Nanobody design against a DUF6894 domain protein

The starting design is a 121-residue nanobody that sits on a DUF6894 domain-containing protein from Sphingomonas gellani, mainly through its CDR3 loop. All structures and binding effects here are computed, and none has been measured in a laboratory. Numbering is sequential along each chain and follows no antibody scheme.

Target sequence: MRCRPMARYFLHLSNSFGFIHDEEGAEAADLSDARTLAVTTIRSLLSDEIKDGRFNLKGKIEIADDRGVQLAVVPFSDAVEVADANARMTMDQPDRPGT

Starting design: QVQLQESGGGLVQAGGSLRLSCTYSGQTSRIAAFGWFRQAPGKERETVATIRTKNGSTQYADAVKGRFTISRDNAKDTVYLEMNSLKPEDTAVYYCASIGKYYSVLYPKNWGQGTQVTVSS

Co-folded model of the target and the binder:
Amino acid sequence: MRCRPMARYFLHLSNSFGFIHDEEGAEAADLSDARTLAVTTIRSLLSDEIKDGRFNLKGKIEIADDRGVQLAVVPFSDAVEVADANARMTMDQPDRPGT
Amino acid sequence: QVQLQESGGGLVQAGGSLRLSCTYSGQTSRIAAFGWFRQAPGKERETVATIRTKNGSTQYADAVKGRFTISRDNAKDTVYLEMNSLKPEDTAVYYCASIGKYYSVLYPKNWGQGTQVTVSS
Repeated sequence: MRCRPMARYFLHLSNSFGFIHDEEGAEAADLSDARTLAVTTIRSLLSDEIKDGRFNLKGKIEIADDRGVQLAVVPFSDAVEVADANARMTMDQPDRPGT
Repeated sequence: QVQLQESGGGLVQAGGSLRLSCTYSGQTSRIAAFGWFRQAPGKERETVATIRTKNGSTQYADAVKGRFTISRDNAKDTVYLEMNSLKPEDTAVYYCASIGKYYSVLYPKNWGQGTQVTVSS
């Protein structure tokens, strides 16, 4: 039986309210798992905010290692899919010429 | 539900000092930190200082290190921001916020109404 060694990742919040350090960090097996945790975290906080009528996607989680090296950035918009009353205008333009 | 109310803002001369207070109430058991934030005219709101409830650990924006001190009095349900050596660029509306925790990530959840600080030369 092999266990993947856990590493500590720091998930810093950066948004229109500024930057807030994650001083505790979280253990994850690798960067891929740390990115999944970031996505789950964003969904959790957005769920809480929408109960109060707020839905603000201007933010990101910056994932760093225990030496402070930034390894990844996960924008809030990467954690959710958004459709509105004009959803036909978002991602469904397959024959559109490139810019 | 967490309610927060700031007080102590005002007009002060450059080089002066001011102490802001933030009284909190409501369901405080899930609060991971408190923070002071500020918003100058035409600018985005920015983090000034935070204090963790668990261990009292503090963090400061570079612009205020050595001049501002965040502290918490649990008996009075109050968070303070002591501001010394004030500069005109410290002029802003100052907001207190309670900060929730989502896994290890800290996110401001509840905000006070703000208190104006104006630093004149």

CDR3 lies between the target's helix, from Leu37 to Glu49, and its loop, from Phe17 to Gly25. The binder's framework covers target Phe17 and Ile20, while CDR2 reaches target Glu23. Each trial modifies the current lead, initially the starting design.

Trial 1 swaps Val105 to Pro in CDR3, where the valine packs against target Leu11 and Thr41. My read on the prediction is a large loss in affinity, and the swap is dropped. No reliable binding pose emerges. Proline restricts the backbone and lacks an amide hydrogen, so it may disrupt the loop's shape.

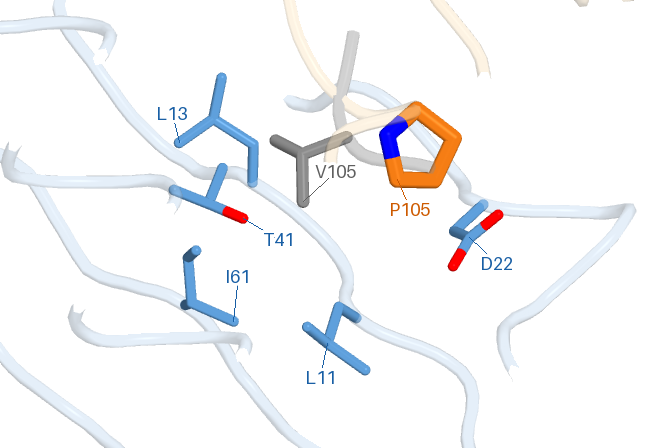
Val105 to Pro near target Leu11 and Thr41, with the old side chain gray, the new one orange and target residues blue. These views use one predicted model apiece and draw its polar contacts as dashes; the discussion ignores those that don't recur across predictions.

Trial 2 swaps Tyr107 to Phe. This CDR3 tyrosine touches target Leu13, Leu45, Glu49 and Phe76. According to the structural model, binding decreases, so tyrosine stays. Phe107 keeps only Leu45, and binder Tyr102 shifts toward target Thr40 and Thr41, losing Leu45 and its hydrogen bond to Asp48. The hydroxyl probably helps seat the ring where hydrophobic and acidic surfaces meet.

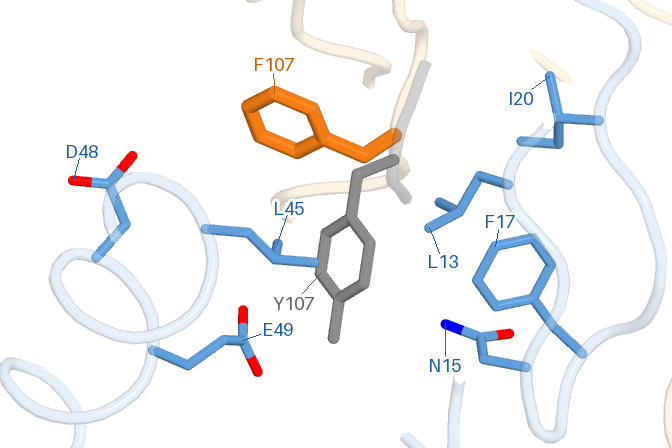
Tyr107 to Phe, with target Leu13, Leu45 and Glu49.

Trial 3 combines Tyr103 to Leu with Leu106 to Phe, both in CDR3. The original residues rest on target Leu37 and Ile20, respectively. The predicted call is reduced binding, and neither swap is kept. Leu103 moves to target Thr40 and Thr41, while Phe106 only grazes target Leu13 and Ile20. The ring may fit poorly at 106, but either swap could be responsible.

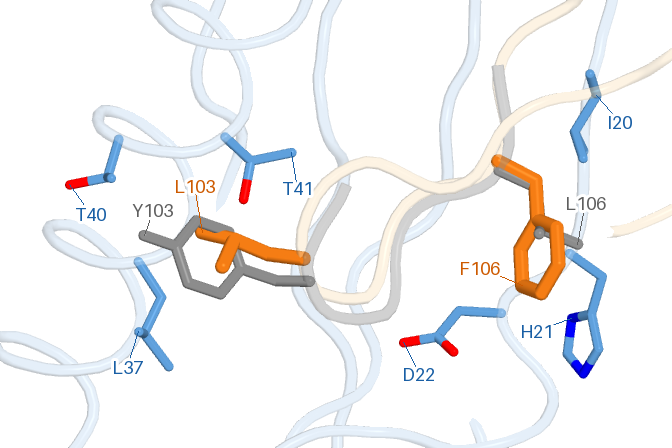
Tyr103 to Leu and Leu106 to Phe, with target Ile20, Leu37, Thr40 and Thr41.

Trial 4 swaps Ser104 to Thr. This CDR3 serine hydrogen-bonds to target Asp22 and lies against target Gly25. I read the model as showing a gain in affinity, and this becomes the current lead. Thr104 keeps the Asp22 bond and adds no contact that explains the gain. Its branched side chain may steady the loop while preserving the hydroxyl.

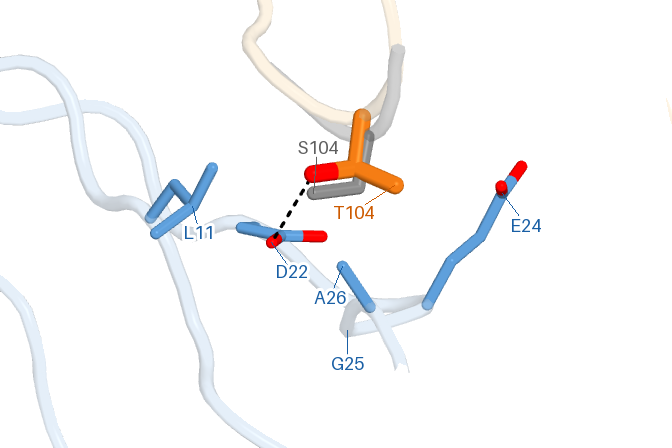
Ser104 to Thr, with target Asp22, Glu24 and Gly25.

Trial 5 swaps Tyr102 to Phe in CDR3. The tyrosine lies along Ser44, Leu45 and Asp48 of the target helix and hydrogen-bonds to Asp48. In the structural model, binding decreases sharply, and the lead stands. Phe102 touches only target Thr41 and Ser44, and binder Thr47 loses a bond to the backbone of target Phe19. The missing hydroxyl likely anchors the ring at Asp48.

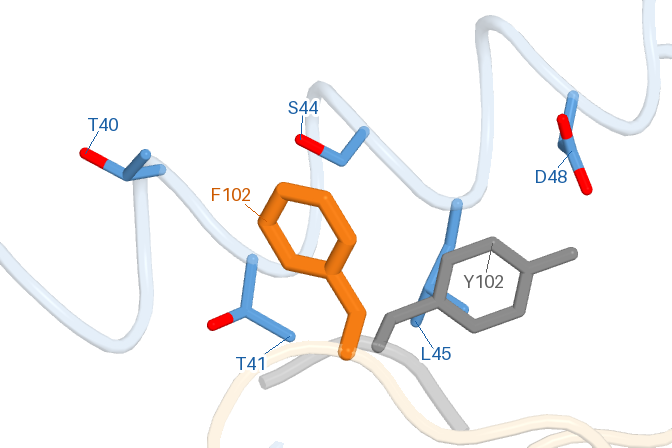
Tyr102 to Phe, with target Thr41, Ser44, Leu45 and Asp48.

Trial 6 swaps Tyr102 to Met, replacing the same ring and its bond to target Asp48. The prediction is greatly reduced binding, so tyrosine remains. Met102 covers target Thr41, Ser44, Leu45 and Asp48 but makes no hydrogen bond, and binder Tyr107 loses target Glu49 and Phe76. Packing along the helix apparently cannot substitute for the polar anchor.

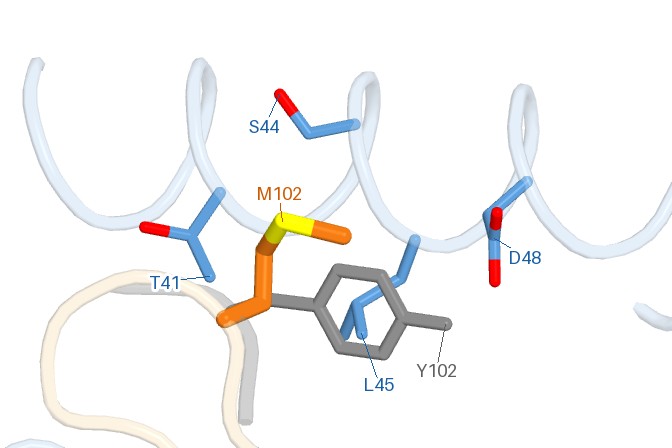
Tyr102 to Met, with target Thr41, Ser44, Leu45 and Asp48.

Trial 7 pairs Ser57 to Glu in CDR2 with Thr104 to Ser. The existing residues hydrogen-bond to target Glu23 and Asp22, respectively. My read is a large predicted loss in affinity, and both swaps are discarded. Ser104 still bonds to Asp22, but Glu57 finds no stable partner. Undoing trial 4 probably costs something, and placing an acid near Glu23 may add repulsion, though Glu57 is not tested alone.

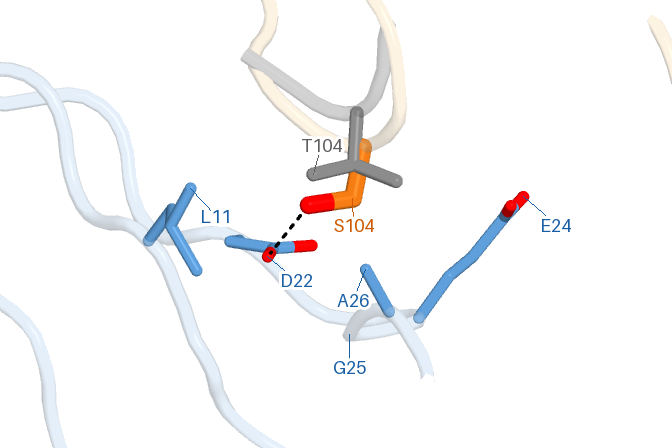
Thr104 to Ser, with target Asp22, Glu24 and Gly25.

Trial 8 swaps Gly100 to Tyr, at a CDR3 position with no lasting target contact. According to the model, binding increases, and Tyr100 joins the current lead. The ring only brushes target Asp48, but salt bridges appear from binder Arg30 in CDR1 to Asp48 and from binder Lys109 to target Asp52. The benefit may be indirect, with a less flexible loop positioning nearby charges.

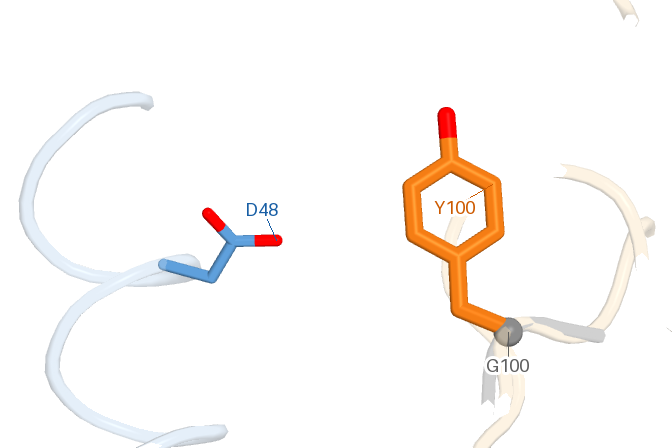
Gly100 to Tyr, with target Asp48.

Trial 9 swaps Lys109 to Arg in CDR3. The lysine forms salt bridges with target Asp48, Glu49 and Asp52, bonds to the Asp48 backbone, and sits near the like-charged target Arg54. The predicted call is essentially unchanged binding, so lysine stays. Arg109 trades the Asp48 salt bridge for packing on Asp48 and Glu49, and adds a backbone hydrogen bond with Arg54. Either positive side chain seems to suit this acidic patch.

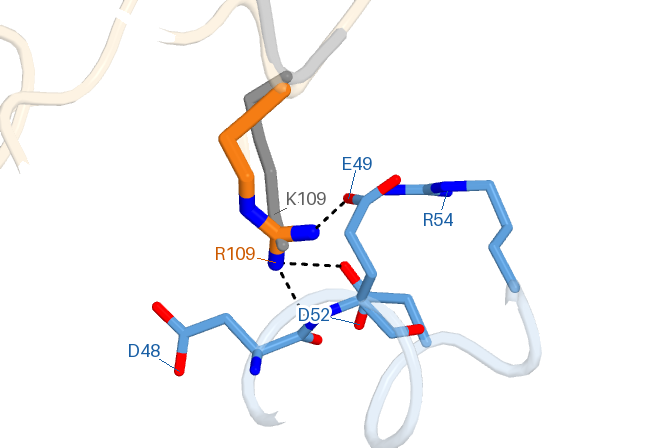
Lys109 to Arg, with target Asp48, Glu49, Asp52 and Arg54.

Trial 10 swaps Tyr103 to Lys. In the current lead, the tyrosine rests on target Ala26 and Leu37. I read the prediction as no real difference in affinity, and the swap is not kept. Lys103 packs against target Leu37 and Thr41. Its hydrocarbon stem probably stands in for the ring, suggesting that this position need not be aromatic.

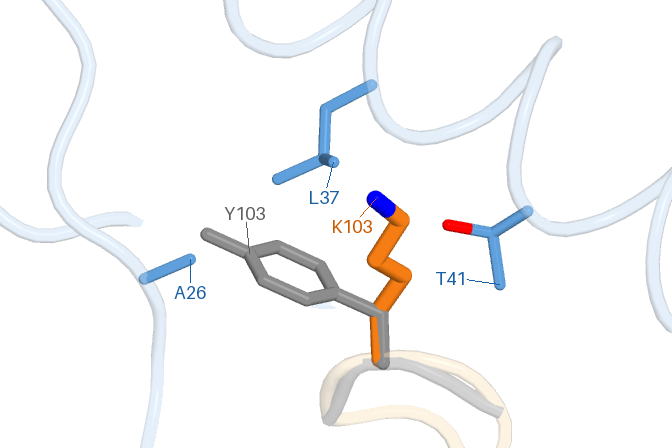
Tyr103 to Lys, with target Ala26, Leu37 and Thr41.

Trial 11 swaps Arg52 to Asn in CDR2, where the arginine forms salt bridges with target Glu23 and Glu24. The structural model leaves binding about the same, and arginine is retained. Asn52 hydrogen-bonds to Glu23, and binder Gln59 gains a bond to the backbone of target His21. These neutral bonds may offset the lost charge pairs.

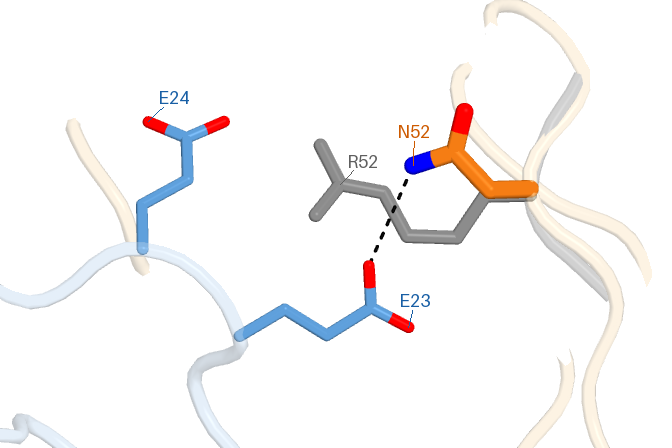
Arg52 to Asn, with target Glu23 and Glu24.

Trial 12 combines Tyr100 to Asn with Thr104 to Ser. The tyrosine skims target Asp48, while the threonine bonds to target Asp22 and here also touches Gly25. Predicted binding is reduced, so the lead is unchanged. Both replacements keep those contacts, which leaves the loss unexplained by direct interactions. Removing two previously helpful residues plausibly loosens the loop, but their shares cannot be separated.

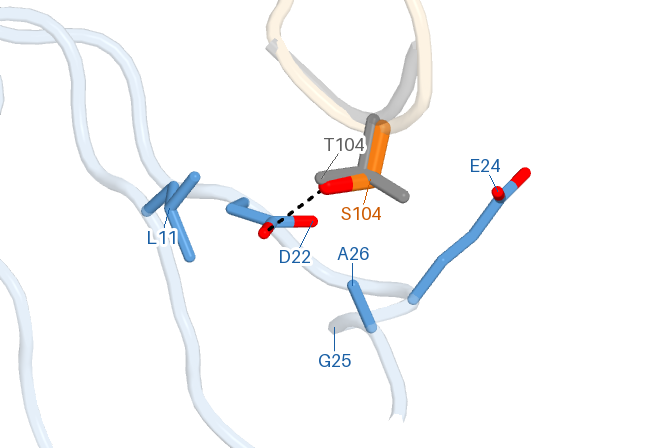
Thr104 to Ser, shown beside target Asp22 and Gly25.

Trial 13 swaps Tyr102 to Ser, at the position that covers target Ser44 and Leu45 and bonds to Asp48. My read of the model is a large loss in affinity, and tyrosine again stays. Ser102 reaches only target Ser44, with a hydrogen bond, and binder Tyr107 loses target Leu13 and Glu49. Taken with Phe and Met, this suggests the site needs both a hydroxyl and a ring that carries it to Asp48.

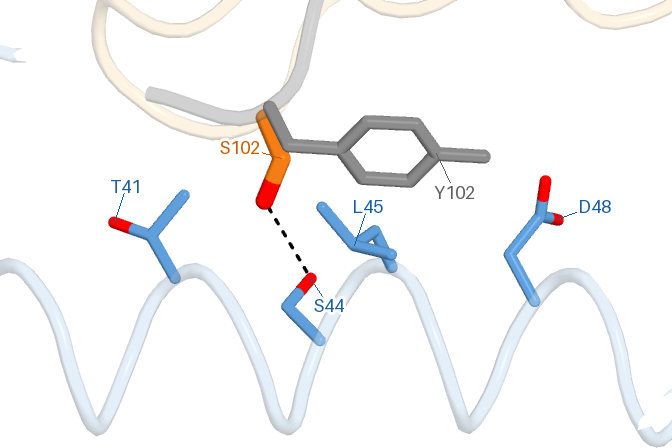
Tyr102 to Ser, with target Ser44, Leu45 and Asp48.

Trial 14 swaps Gln59 to Asn in CDR2. The glutamine lies against target Glu23 and hydrogen-bonds to it. According to the model, binding is largely unaffected, and the swap is set aside. The shorter Asn59 packs on target His21 instead. Glu23 may have enough support already from binder Arg52 and Ser57.

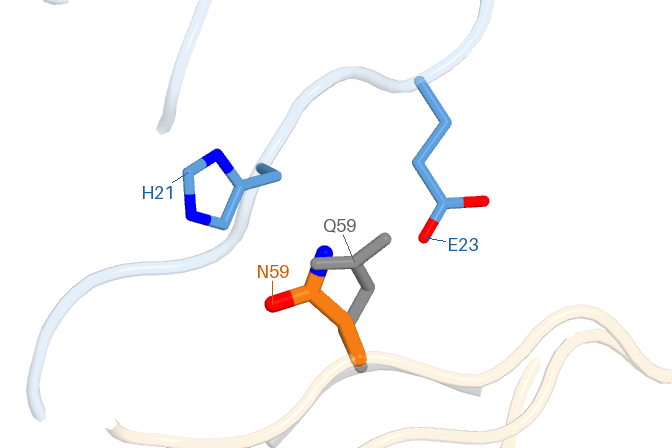
Gln59 to Asn, with target His21 and Glu23.

Trial 15 pairs Ile99 to Leu with Lys109 to Arg, both in CDR3. The isoleucine lightly touches target Ile20, and the lysine pairs with target Asp48, Glu49 and Asp52. The predicted call is enhanced binding, and both swaps enter the current lead. Leu99 still only grazes Ile20, while Arg109 makes the same contacts as in trial 9. Since arginine alone makes little difference there, the gain likely involves Leu99 or the combination. The contacts do not show how.

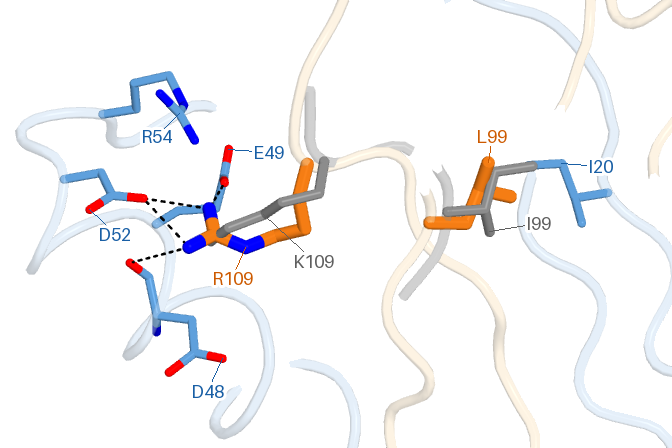
Ile99 to Leu and Lys109 to Arg, with target Ile20, Asp48, Glu49, Asp52 and Arg54.

Trial 16 combines Leu106 to Tyr with Pro108 to Thr in CDR3. Both existing residues pack on target Ile20, and the proline also covers target Phe17. I read this as a large predicted loss in affinity, and neither swap is kept. Tyr106 makes only glancing contact with target Leu13 and Ile20, and Thr108 loses Phe17. Binder Phe37 also leaves Ile20, while binder Arg52 and Ser57 lose their polar links to target Glu23. A bulkier 106, a less rigid 108, or both may unsettle the fit.

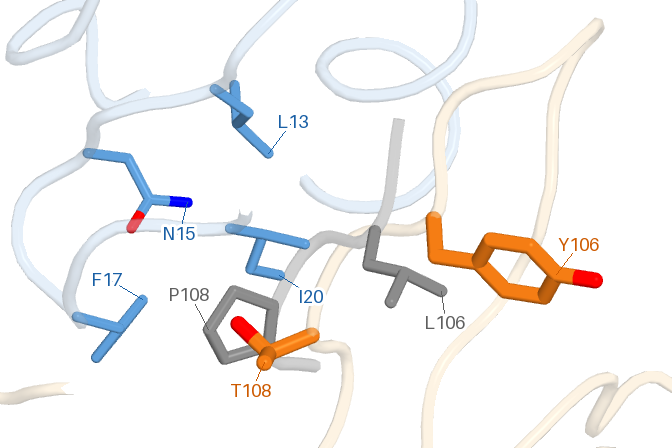
Leu106 to Tyr and Pro108 to Thr, with target Leu13, Phe17 and Ile20.

The best design overall comes from trial 15 and carries Ile99 to Leu, Gly100 to Tyr, Ser104 to Thr and Lys109 to Arg. Its interface is modelled with confidence, and it is predicted to bind far better than the starting design.

Final design: QVQLQESGGGLVQAGGSLRLSCTYSGQTSRIAAFGWFRQAPGKERETVATIRTKNGSTQYADAVKGRFTISRDNAKDTVYLEMNSLKPEDTAVYYCASLYKYYTVLYPRNWGQGTQVTVSS

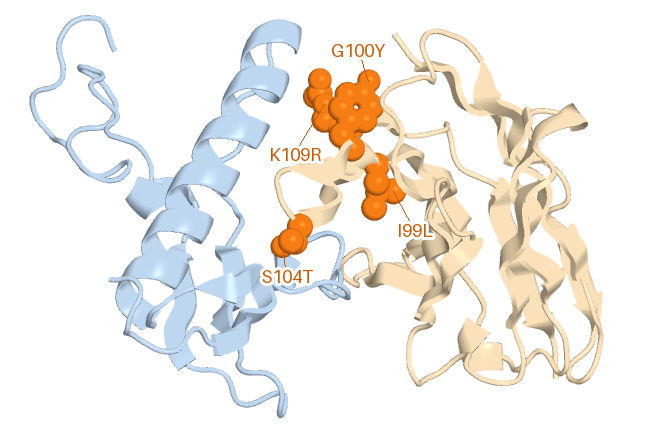
The final complex, with the target pale blue, the binder pale orange and side chains that differ from the start as orange spheres.

Against this target, the predictions favor tyrosines at binder positions 102 and 107, packed along the helix, with the Tyr102 hydroxyl reaching target Asp48. They favor compact hydrophobic residues between them and just beyond: Val105 on target Leu11 and Thr41, and Leu106 and Pro108 joining the framework over the target's Phe17 and Ile20 patch. Threonine is preferred at binder 104 for the bond to target Asp22. Tyr100 helps despite little direct contact, as does Leu99 paired with Arg109, and either positive residue at 109 suits the acidic end of the target helix. Binder positions 52, 59 and 103 tolerate the individual alternatives described for Asn, Asn and Lys, respectively.

The predictions disfavor proline at binder 105, removing the hydroxyl at 107, and Phe, Met or Ser at 102. Aromatic residues at 106, threonine at 108 and an acid at 57 also merit caution, although each is seen only alongside another swap.